Refining a minibinder against a bacterial restriction endonuclease

The target is a bacterial restriction endonuclease with this sequence: MNGTQSQFAASIRDCRATLAQHLAEAIKELHWKDFETLVDLVFRAAGWIRVSVLGQHAKGLDLELVEPIMGDRYVVQVKSCAGLSDVLSTAEQFSRHEYRRVFFVVHTPDTSITNATKIPKHVELVPPERLADLAANAGLTGWIEDKVS

The starting binder, 68 residues long, has this sequence: QLSPSDRRIARRLIRKFRREFDSPDGMKKLRRAFGFDDDDFDDDDDEGNFLKYHMFFRRKLRRYLRRR

Predicted complex (target, then binder):
Amino acid sequence: MNGTQSQFAASIRDCRATLAQHLAEAIKELHWKDFETLVDLVFRAAGWIRVSVLGQHAKGLDLELVEPIMGDRYVVQVKSCAGLSDVLSTAEQFSRHEYRRVFFVVHTPDTSITNATKIPKHVELVPPERLADLAANAGLTGWIEDKVS
Amino acid sequence: QLSPSDRRIARRLIRKFRREFDSPDGMKKLRRAFGFDDDDFDDDDDEGNFLKYHMFFRRKLRRYLRRR
Repeated sequence: MNGTQSQFAASIRDCRATLAQHLAEAIKELHWKDFETLVDLVFRAAGWIRVSVLGQHAKGLDLELVEPIMGDRYVVQVKSCAGLSDVLSTAEQFSRHEYRRVFFVVHTPDTSITNATKIPKHVELVPPERLADLAANAGLTGWIEDKVS
Repeated sequence: QLSPSDRRIARRLIRKFRREFDSPDGMKKLRRAFGFDDDDFDDDDDEGNFLKYHMFFRRKLRRYLRRR
């Protein structure tokens, strides 16, 4: 019935998937400060407001975000390298009673994260592949391209 | 930047989004309730990709409010 429209949608989806793969590789090559900025831009595009910086390290950043309509609070934790024990520590540090979600954004996850079958429900992992998909959907493809050139 | 009426509508729809996402089978309910295209999501997204669902929801909300 909608075969022609479905073919266009499928073709675009395939191109977007291929683009996301390339973007993930580009993201892995970003200078650390640009990686942090990309994360901030993605969450801003998703409609959150950064209300404070909870922590800043040489290669680490903790942000507090608010959804401006309902007032829900969120944390974005940006990590260079991390394993499952870091995820579990983060879940304990940022309580599900205080924050609706904790976004664990990691540039270089180790195999304990990639092999994990279950993590705390209020924590969402954001490795480069997922960040690339989000960045593409946020219209940040050109921004990434410029930064790796 | 939202009008008072647009803000009221946004609150109602965001509250619905939150309720459905937190419920059992929430991803399935969200796709039905808000008309998300199955082609935009894969099976990995259904395992707690709240950020992607939120981004797409906000895009639909923005479009809906603009068309009013």

Nothing here was measured in an experiment; all structures and binding effects are computational predictions.

The first design is F21L+L51D+K52E, and with it the binder likely ranks far below the template, meaning the best sequence so far. In the template, L51 on the binder's third helix rests against the target's hydrophobic F43, W48, F103 and L134, while binder K52 forms a salt bridge with target D133. Binder F21 only grazes target R101. The variant cannot be placed reliably on the target. A charge among nonpolar groups and an acid facing another acid are both plausible causes, but this design cannot separate them.

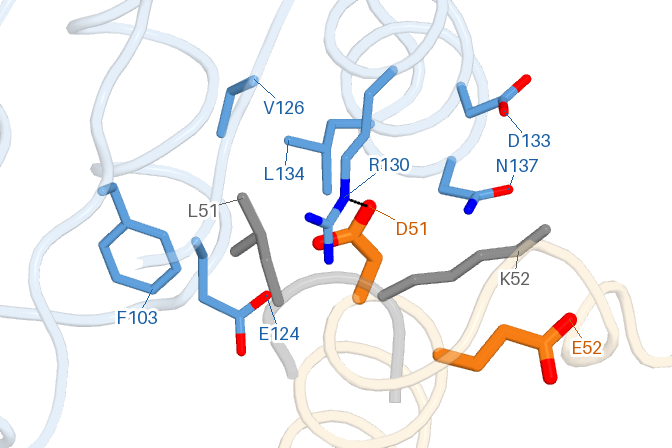
L51D and K52E near target F103, D133 and L134, with old side chains gray, new ones orange and target residues blue. These views use one predicted model apiece and draw its polar contacts as dashes; the description keeps to bonds found in a majority of the models.

The L51K variant, set against the template, is predicted to be a far weaker binder. No dependable bound arrangement emerges, so this one replacement is enough to disrupt the model. Lysine probably pays heavily to shed water from its charged tip among target F43, F103 and L134.

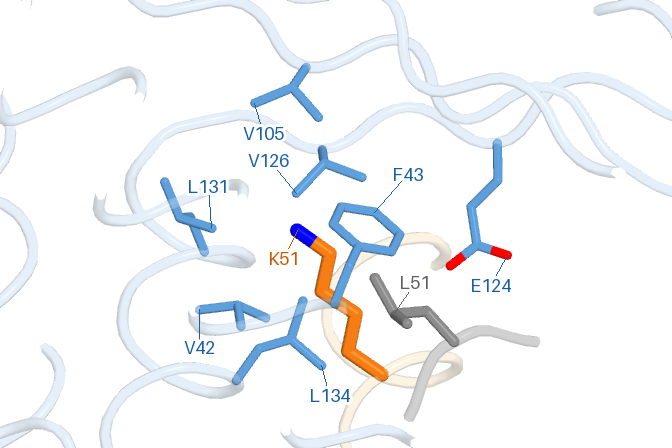
L51K laid onto the template's pose, near target V42, F43 and L134.

Next to the template, the H54Y variant is predicted to bind better. The binder's histidine, on the third helix, touches target W48 and hydrogen bonds to the backbone of target A46. Tyrosine trades that bond for one to target E67 and lies against A46, W48 and E67. Its longer reach seems to suit a site that offers both a nonpolar surface for the ring and an acid for the hydroxyl. H54Y becomes part of the template.

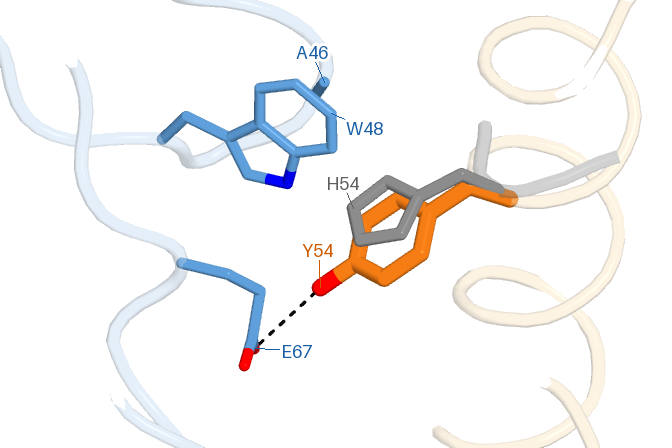
H54Y with target A46, W48 and E67.

If D22E is engineered into this binder, the target is expected to find it an essentially unchanged partner. On the binder's first helix, D22 forms salt bridges with target R100 and R101. Glutamate pairs only with R100, but keeping a negative charge near these arginines appears to be sufficient. The template retains D22.

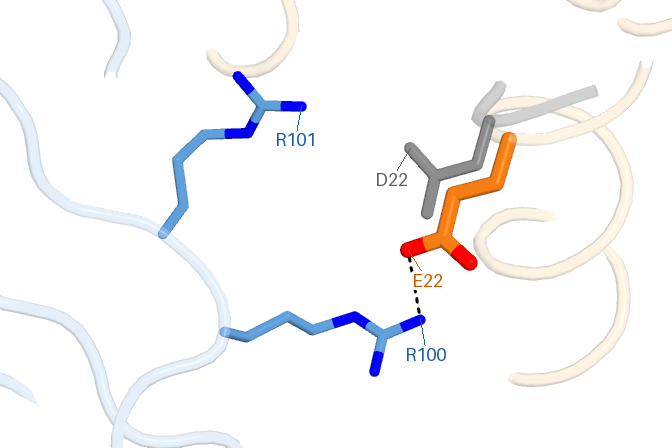
D22E beside target R100 and R101.

Variant K52I shows a predicted loss in affinity for the target. The replacement gives up the salt bridge between binder K52 and target D133 in exchange for contact with target L134 and N137. New hydrogen bonds also appear elsewhere, yet these gains apparently do not repay the lost charge pairing. Lysine stays.

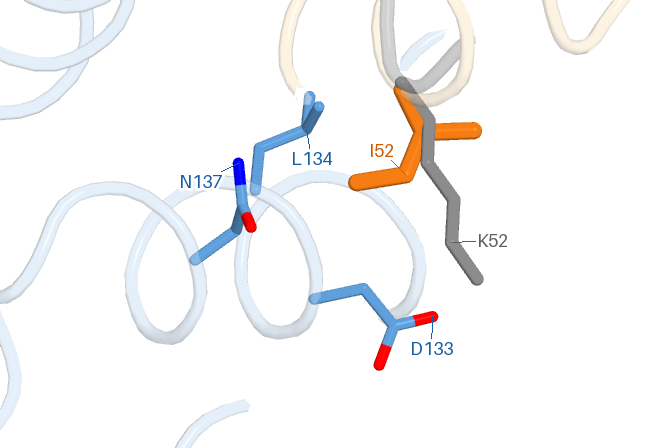
K52I with target D133, L134 and N137.

With L51A, the binder likely ranks above the template. Alanine no longer reaches target F43 or W48, but it still touches F103 and L134 and keeps the backbone hydrogen bond to target E124. Its neighbours also gain contacts, binder F50 with target F103 and binder K52 with target L134. A smaller, still nonpolar side chain may let this end of the helix settle more closely. The template now carries L51A+H54Y.

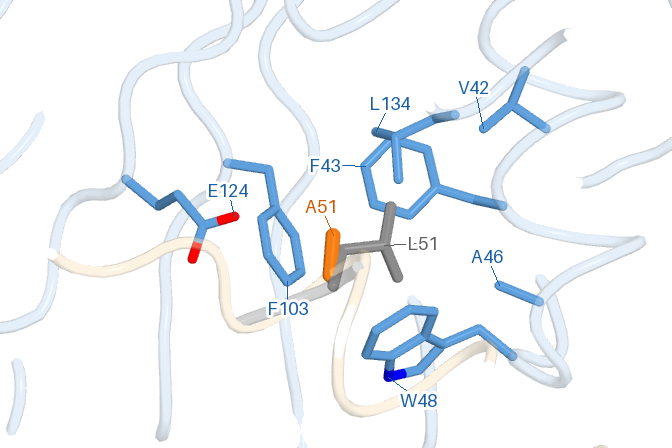
L51A among target F43, W48, F103, E124 and L134.

The F56N variant, set against this template, is modelled as a far weaker binder. On the binder's third helix, F56 lies against target N137, which the smaller asparagine hardly reaches. Losing the ring's broad surface may be the cause, and asparagine is also a poor helix former, although the local contact alone hardly explains so large a drop.

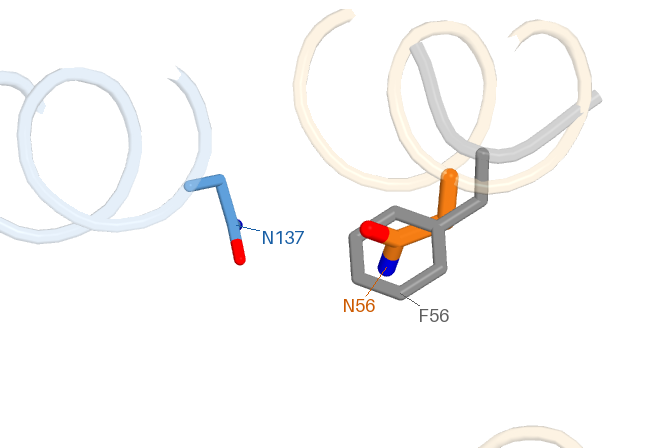
F56N beside target N137.

Next to the template, the A10L+F56H+L61I variant is expected to bind far worse. Binder L10 touches target I69 as alanine did, while position 61 loses its faint contact with that residue. Binder H56 stays against target N137 and even adds a hydrogen bond. The contacts give no clear explanation. Removal of F56 is a suspect, given F56N, but the other replacements may contribute.

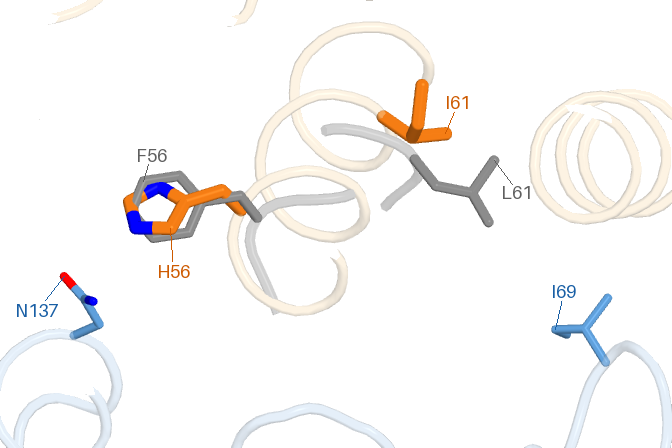
F56H and L61I with target I69 and N137.

If D22E is built into the template that now includes L51A, the predicted binding is about as tight as before. Aspartate and glutamate both form a salt bridge with target R100, so the extra methylene group seems to matter little. The replacement is not kept.

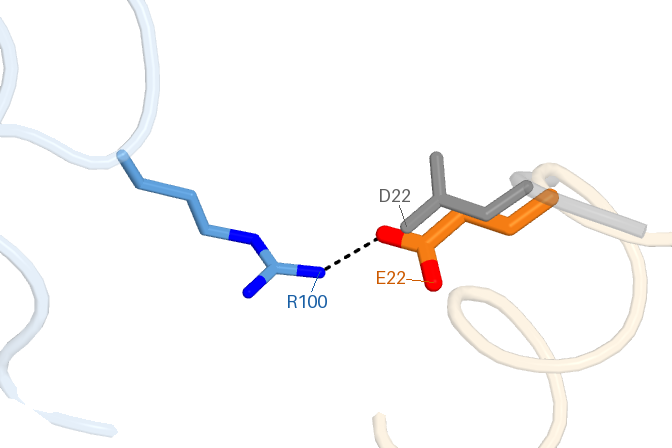
D22E beside target R100.

Variant R18D+F50L+R62M shows a large computed loss in affinity. In the template, binder R18 pairs with target D72, and R62 merely brushes target A45. Binder F50, at the start of the third helix, nestles among target W48, Y74, R101 and F103. The variant gives no trustworthy complex. Leucine may fill this largely aromatic pocket poorly, and aspartate may repel target D72, but neither effect is isolated here.

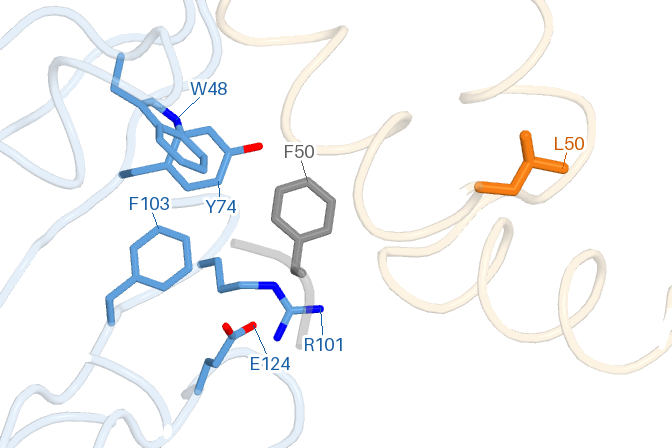
F50L laid onto the template's pose, among target W48, Y74, R101 and F103.

With R11E+R18L+N49L, the binder likely ranks far below the template. Binder R11, on the first helix, lies along target I69 and M70 and hydrogen bonds to the I69 backbone. Binder R18 supplies the bridge to target D72, while N49, in the binder's loop, only skims target E124 and R130. The variant's position on the target is unresolved. A glutamate side chain cannot donate a hydrogen bond as arginine does, which is one possible reason, though the loss belongs to the whole set.

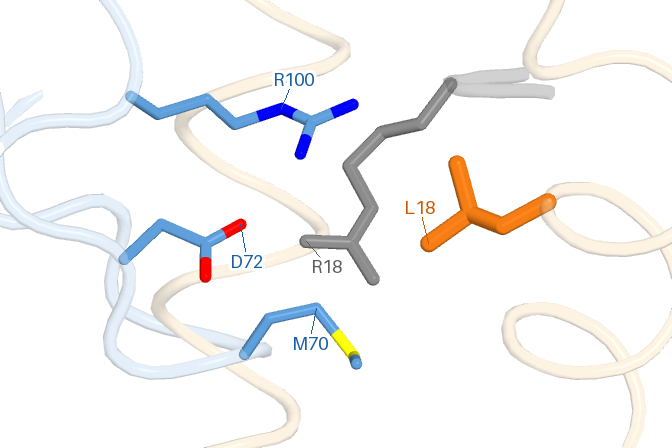
R18L laid onto the template's pose, near target M70, D72 and R100.

The F21Y+D22E+Y54T variant, set against the template, is predicted to be a weaker binder. Binder position 21 remains marginal, and E22 shifts its salt bridge from target R100 to R101. The largest local change is at binder position 54, where threonine keeps contact with target W48 but loses A46, G47 and the hydrogen bond to E67. Since D22E alone is neutral, loss of the tyrosine is a reasonable but unproven explanation.

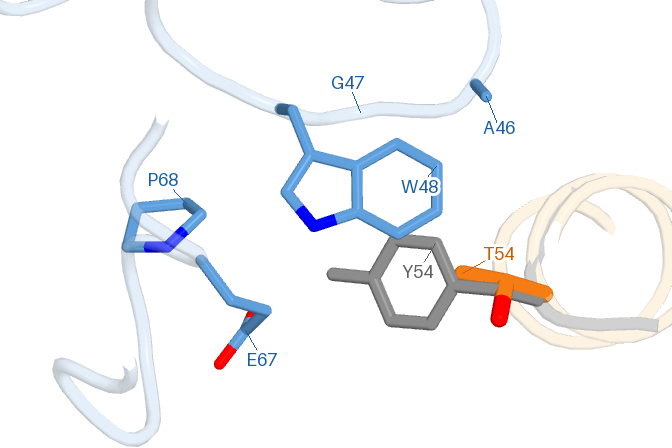
Y54T with target A46, G47, W48 and E67.

Next to the template, the F50I variant is computed to bind far worse. No convincing complex forms once the ring is removed from between target W48, Y74, R101 and F103. Isoleucine is hydrophobic too, but it is shorter and branches near the backbone. The pocket seems to need the flat shape of an aromatic ring, which can fit against other rings and against arginine.

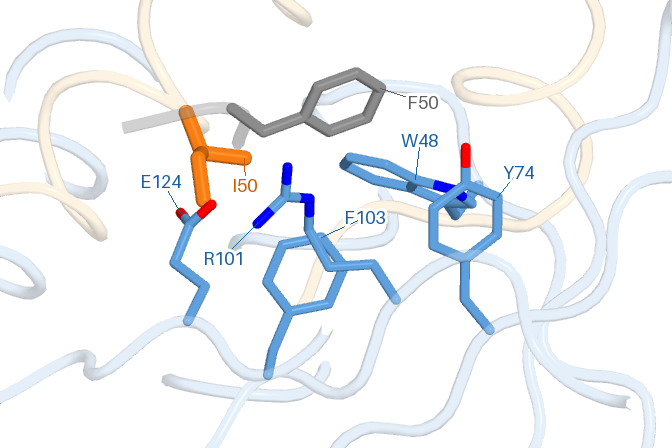
F50I laid onto the template's pose, among target W48, Y74, R101 and F103.

If D22W is engineered into this binder, the target is expected to find it a much looser partner. Tryptophan leans on target R101, but the salt bridge to R100 is gone. Together with the tolerance for glutamate, this suggests that the target's positively charged patch is better served by an acid than by a bulky neutral ring.

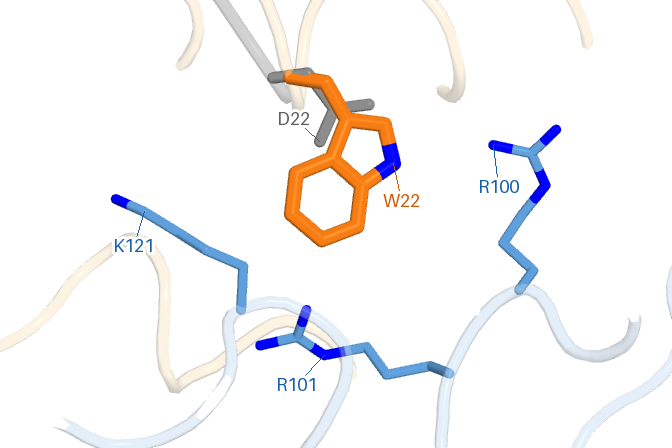
D22W near target R100, R101 and K121.

Variant D22S+K52R+R58W brings a predicted loss in affinity. Binder S22 makes no lasting contact, and R52 keeps the bridge to target D133 but leaves L134. On the third helix, binder W58 rests on target A46 and G47, giving up arginine's salt bridge to E67, hydrogen bond to the G47 backbone and contact with I69. The missing charge pairs may account for the decline, though their shares are unknown.

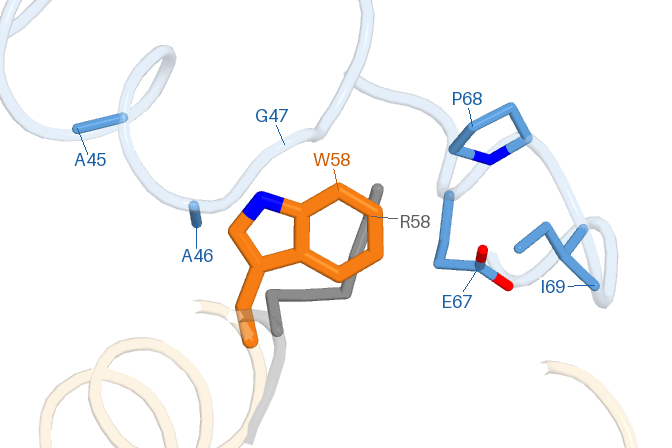
R58W with target A46, G47, E67 and I69.

With F50R, the binder likely ranks far below the template. The prediction settles on no reliable binding mode. Arginine has a flat end group, but it is charged and flexible, and it would enter a pocket lined partly by the target's own positive R101. As with isoleucine, it apparently cannot stand in for the phenyl ring.

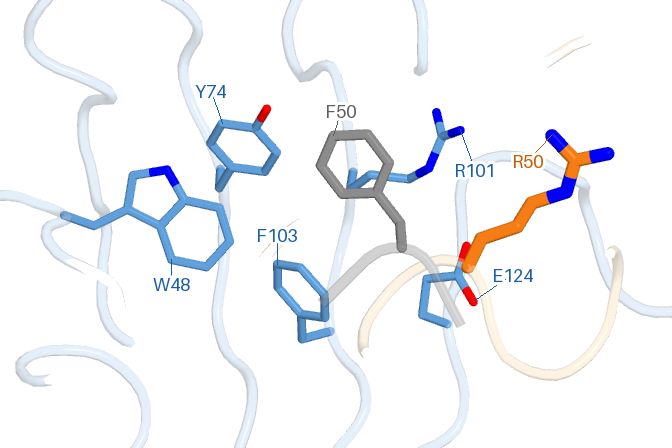
F50R with target W48, Y74, R101, F103 and E124.

The D40K variant, set against the template, is predicted to be a roughly equivalent binder. D40, in the binder's loop, forms a salt bridge with target R16, whereas lysine simply touches that residue. Tolerance of a full charge reversal suggests that this pairing contributes little, perhaps because the loop can adjust and water screens the charges. The template keeps D40.

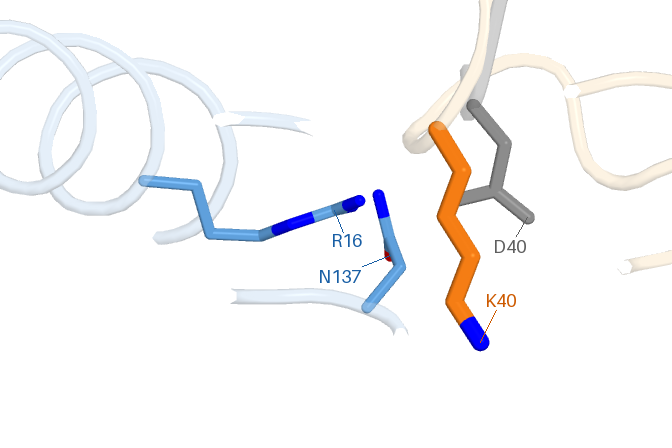
D40K with target R16 and N137.

Next to the template, the R7Y+R18M+K52I variant is modelled as binding worse. Binder Y7 preserves the hydrogen bond to the backbone of target I69 and adds packing there. Binder M18 stays against target R100 but loses the bridge to D72, and binder I52 again forfeits the bridge to target D133. K52I was unfavorable alone on an earlier template, so it probably contributes here.

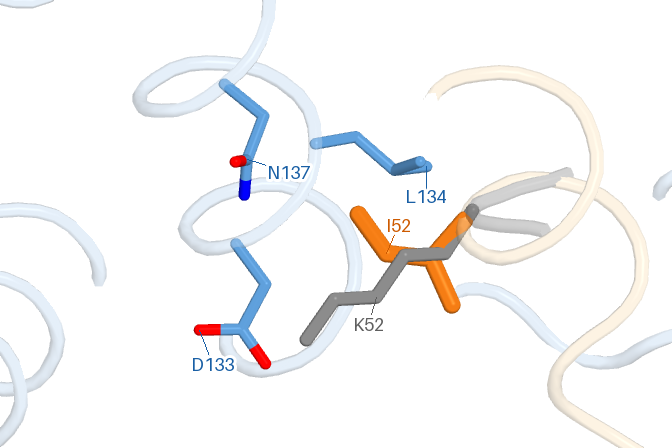
K52I beside target D133, L134 and N137.

If I14S+R18L+R58H is engineered into this binder, the target is predicted to find it a tighter partner. Binder S14 keeps contact with target M70 but releases E67. Binder L18 loses the bridge to target D72 yet still lies against R100, now without a positive charge next to that arginine. Binder H58 touches target G47 and gives up the salt bridge to E67. Elsewhere, binder D22 switches from target R100 to R101, and binder E47 gains a backbone hydrogen bond to target R130.

Relief of charge repulsion may outweigh the lost salt bridges, but no single replacement can take the credit. R18L also appears in the much poorer R11E+R18L+N49L design, so its companions evidently matter. All three replacements enter the template.

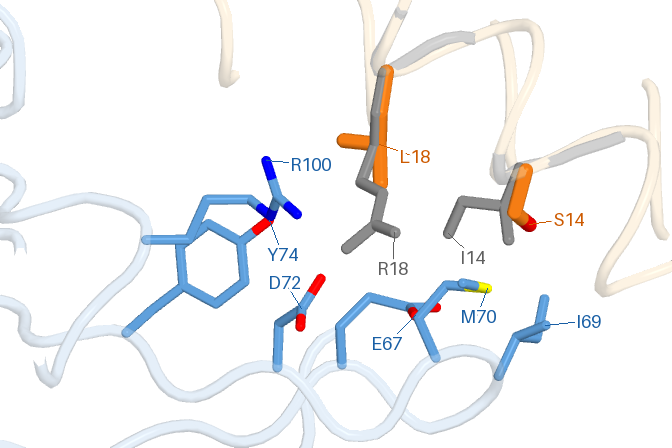
R18L and I14S with target E67, M70, D72 and R100.

The best design overall is I14S+R18L+L51A+H54Y+R58H, which has a confidently modelled interface and is predicted to bind far better than the starting binder. Its sequence is: QLSPSDRRIARRLSRKFLREFDSPDGMKKLRRAFGFDDDDFDDDDDEGNFAKYYMFFHRKLRRYLRRR

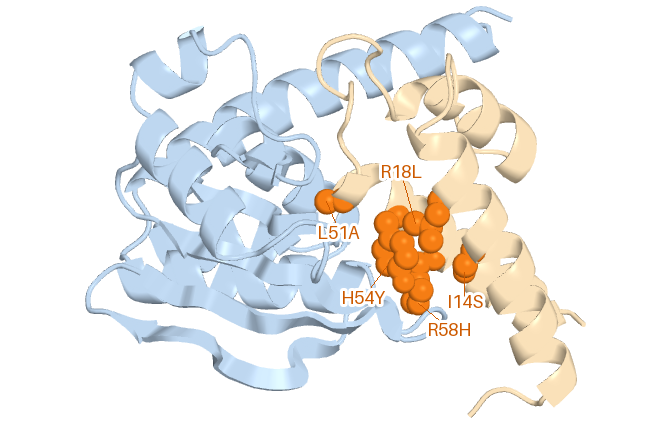
The final complex, with the target pale blue, the binder pale orange and side chains that differ from the start as orange spheres.

For this target, the predictions favor an interface built around the binder's third helix. They favor phenylalanine at 50, in the pocket of target W48, Y74, R101 and F103, and a small nonpolar alanine at 51. Binder position 52 does best with a positive charge facing target D133, position 54 with a tyrosine spanning target W48 and E67, and position 56 with phenylalanine against target N137.

On the binder's first helix, the predictions favor an acid at 22 near target R100 and R101. Binder R11, against target I69 and M70, looks worth keeping, though it is never replaced alone. Serine at 14, leucine at 18 and histidine at 58 are favored as a set, and loop position 40 accepts either charge. The changes to avoid, by these predictions, are a charge at 51, removal of the phenyl ring at 50 or 56, and trading the salt bridges at 22 or 52 for hydrophobic bulk.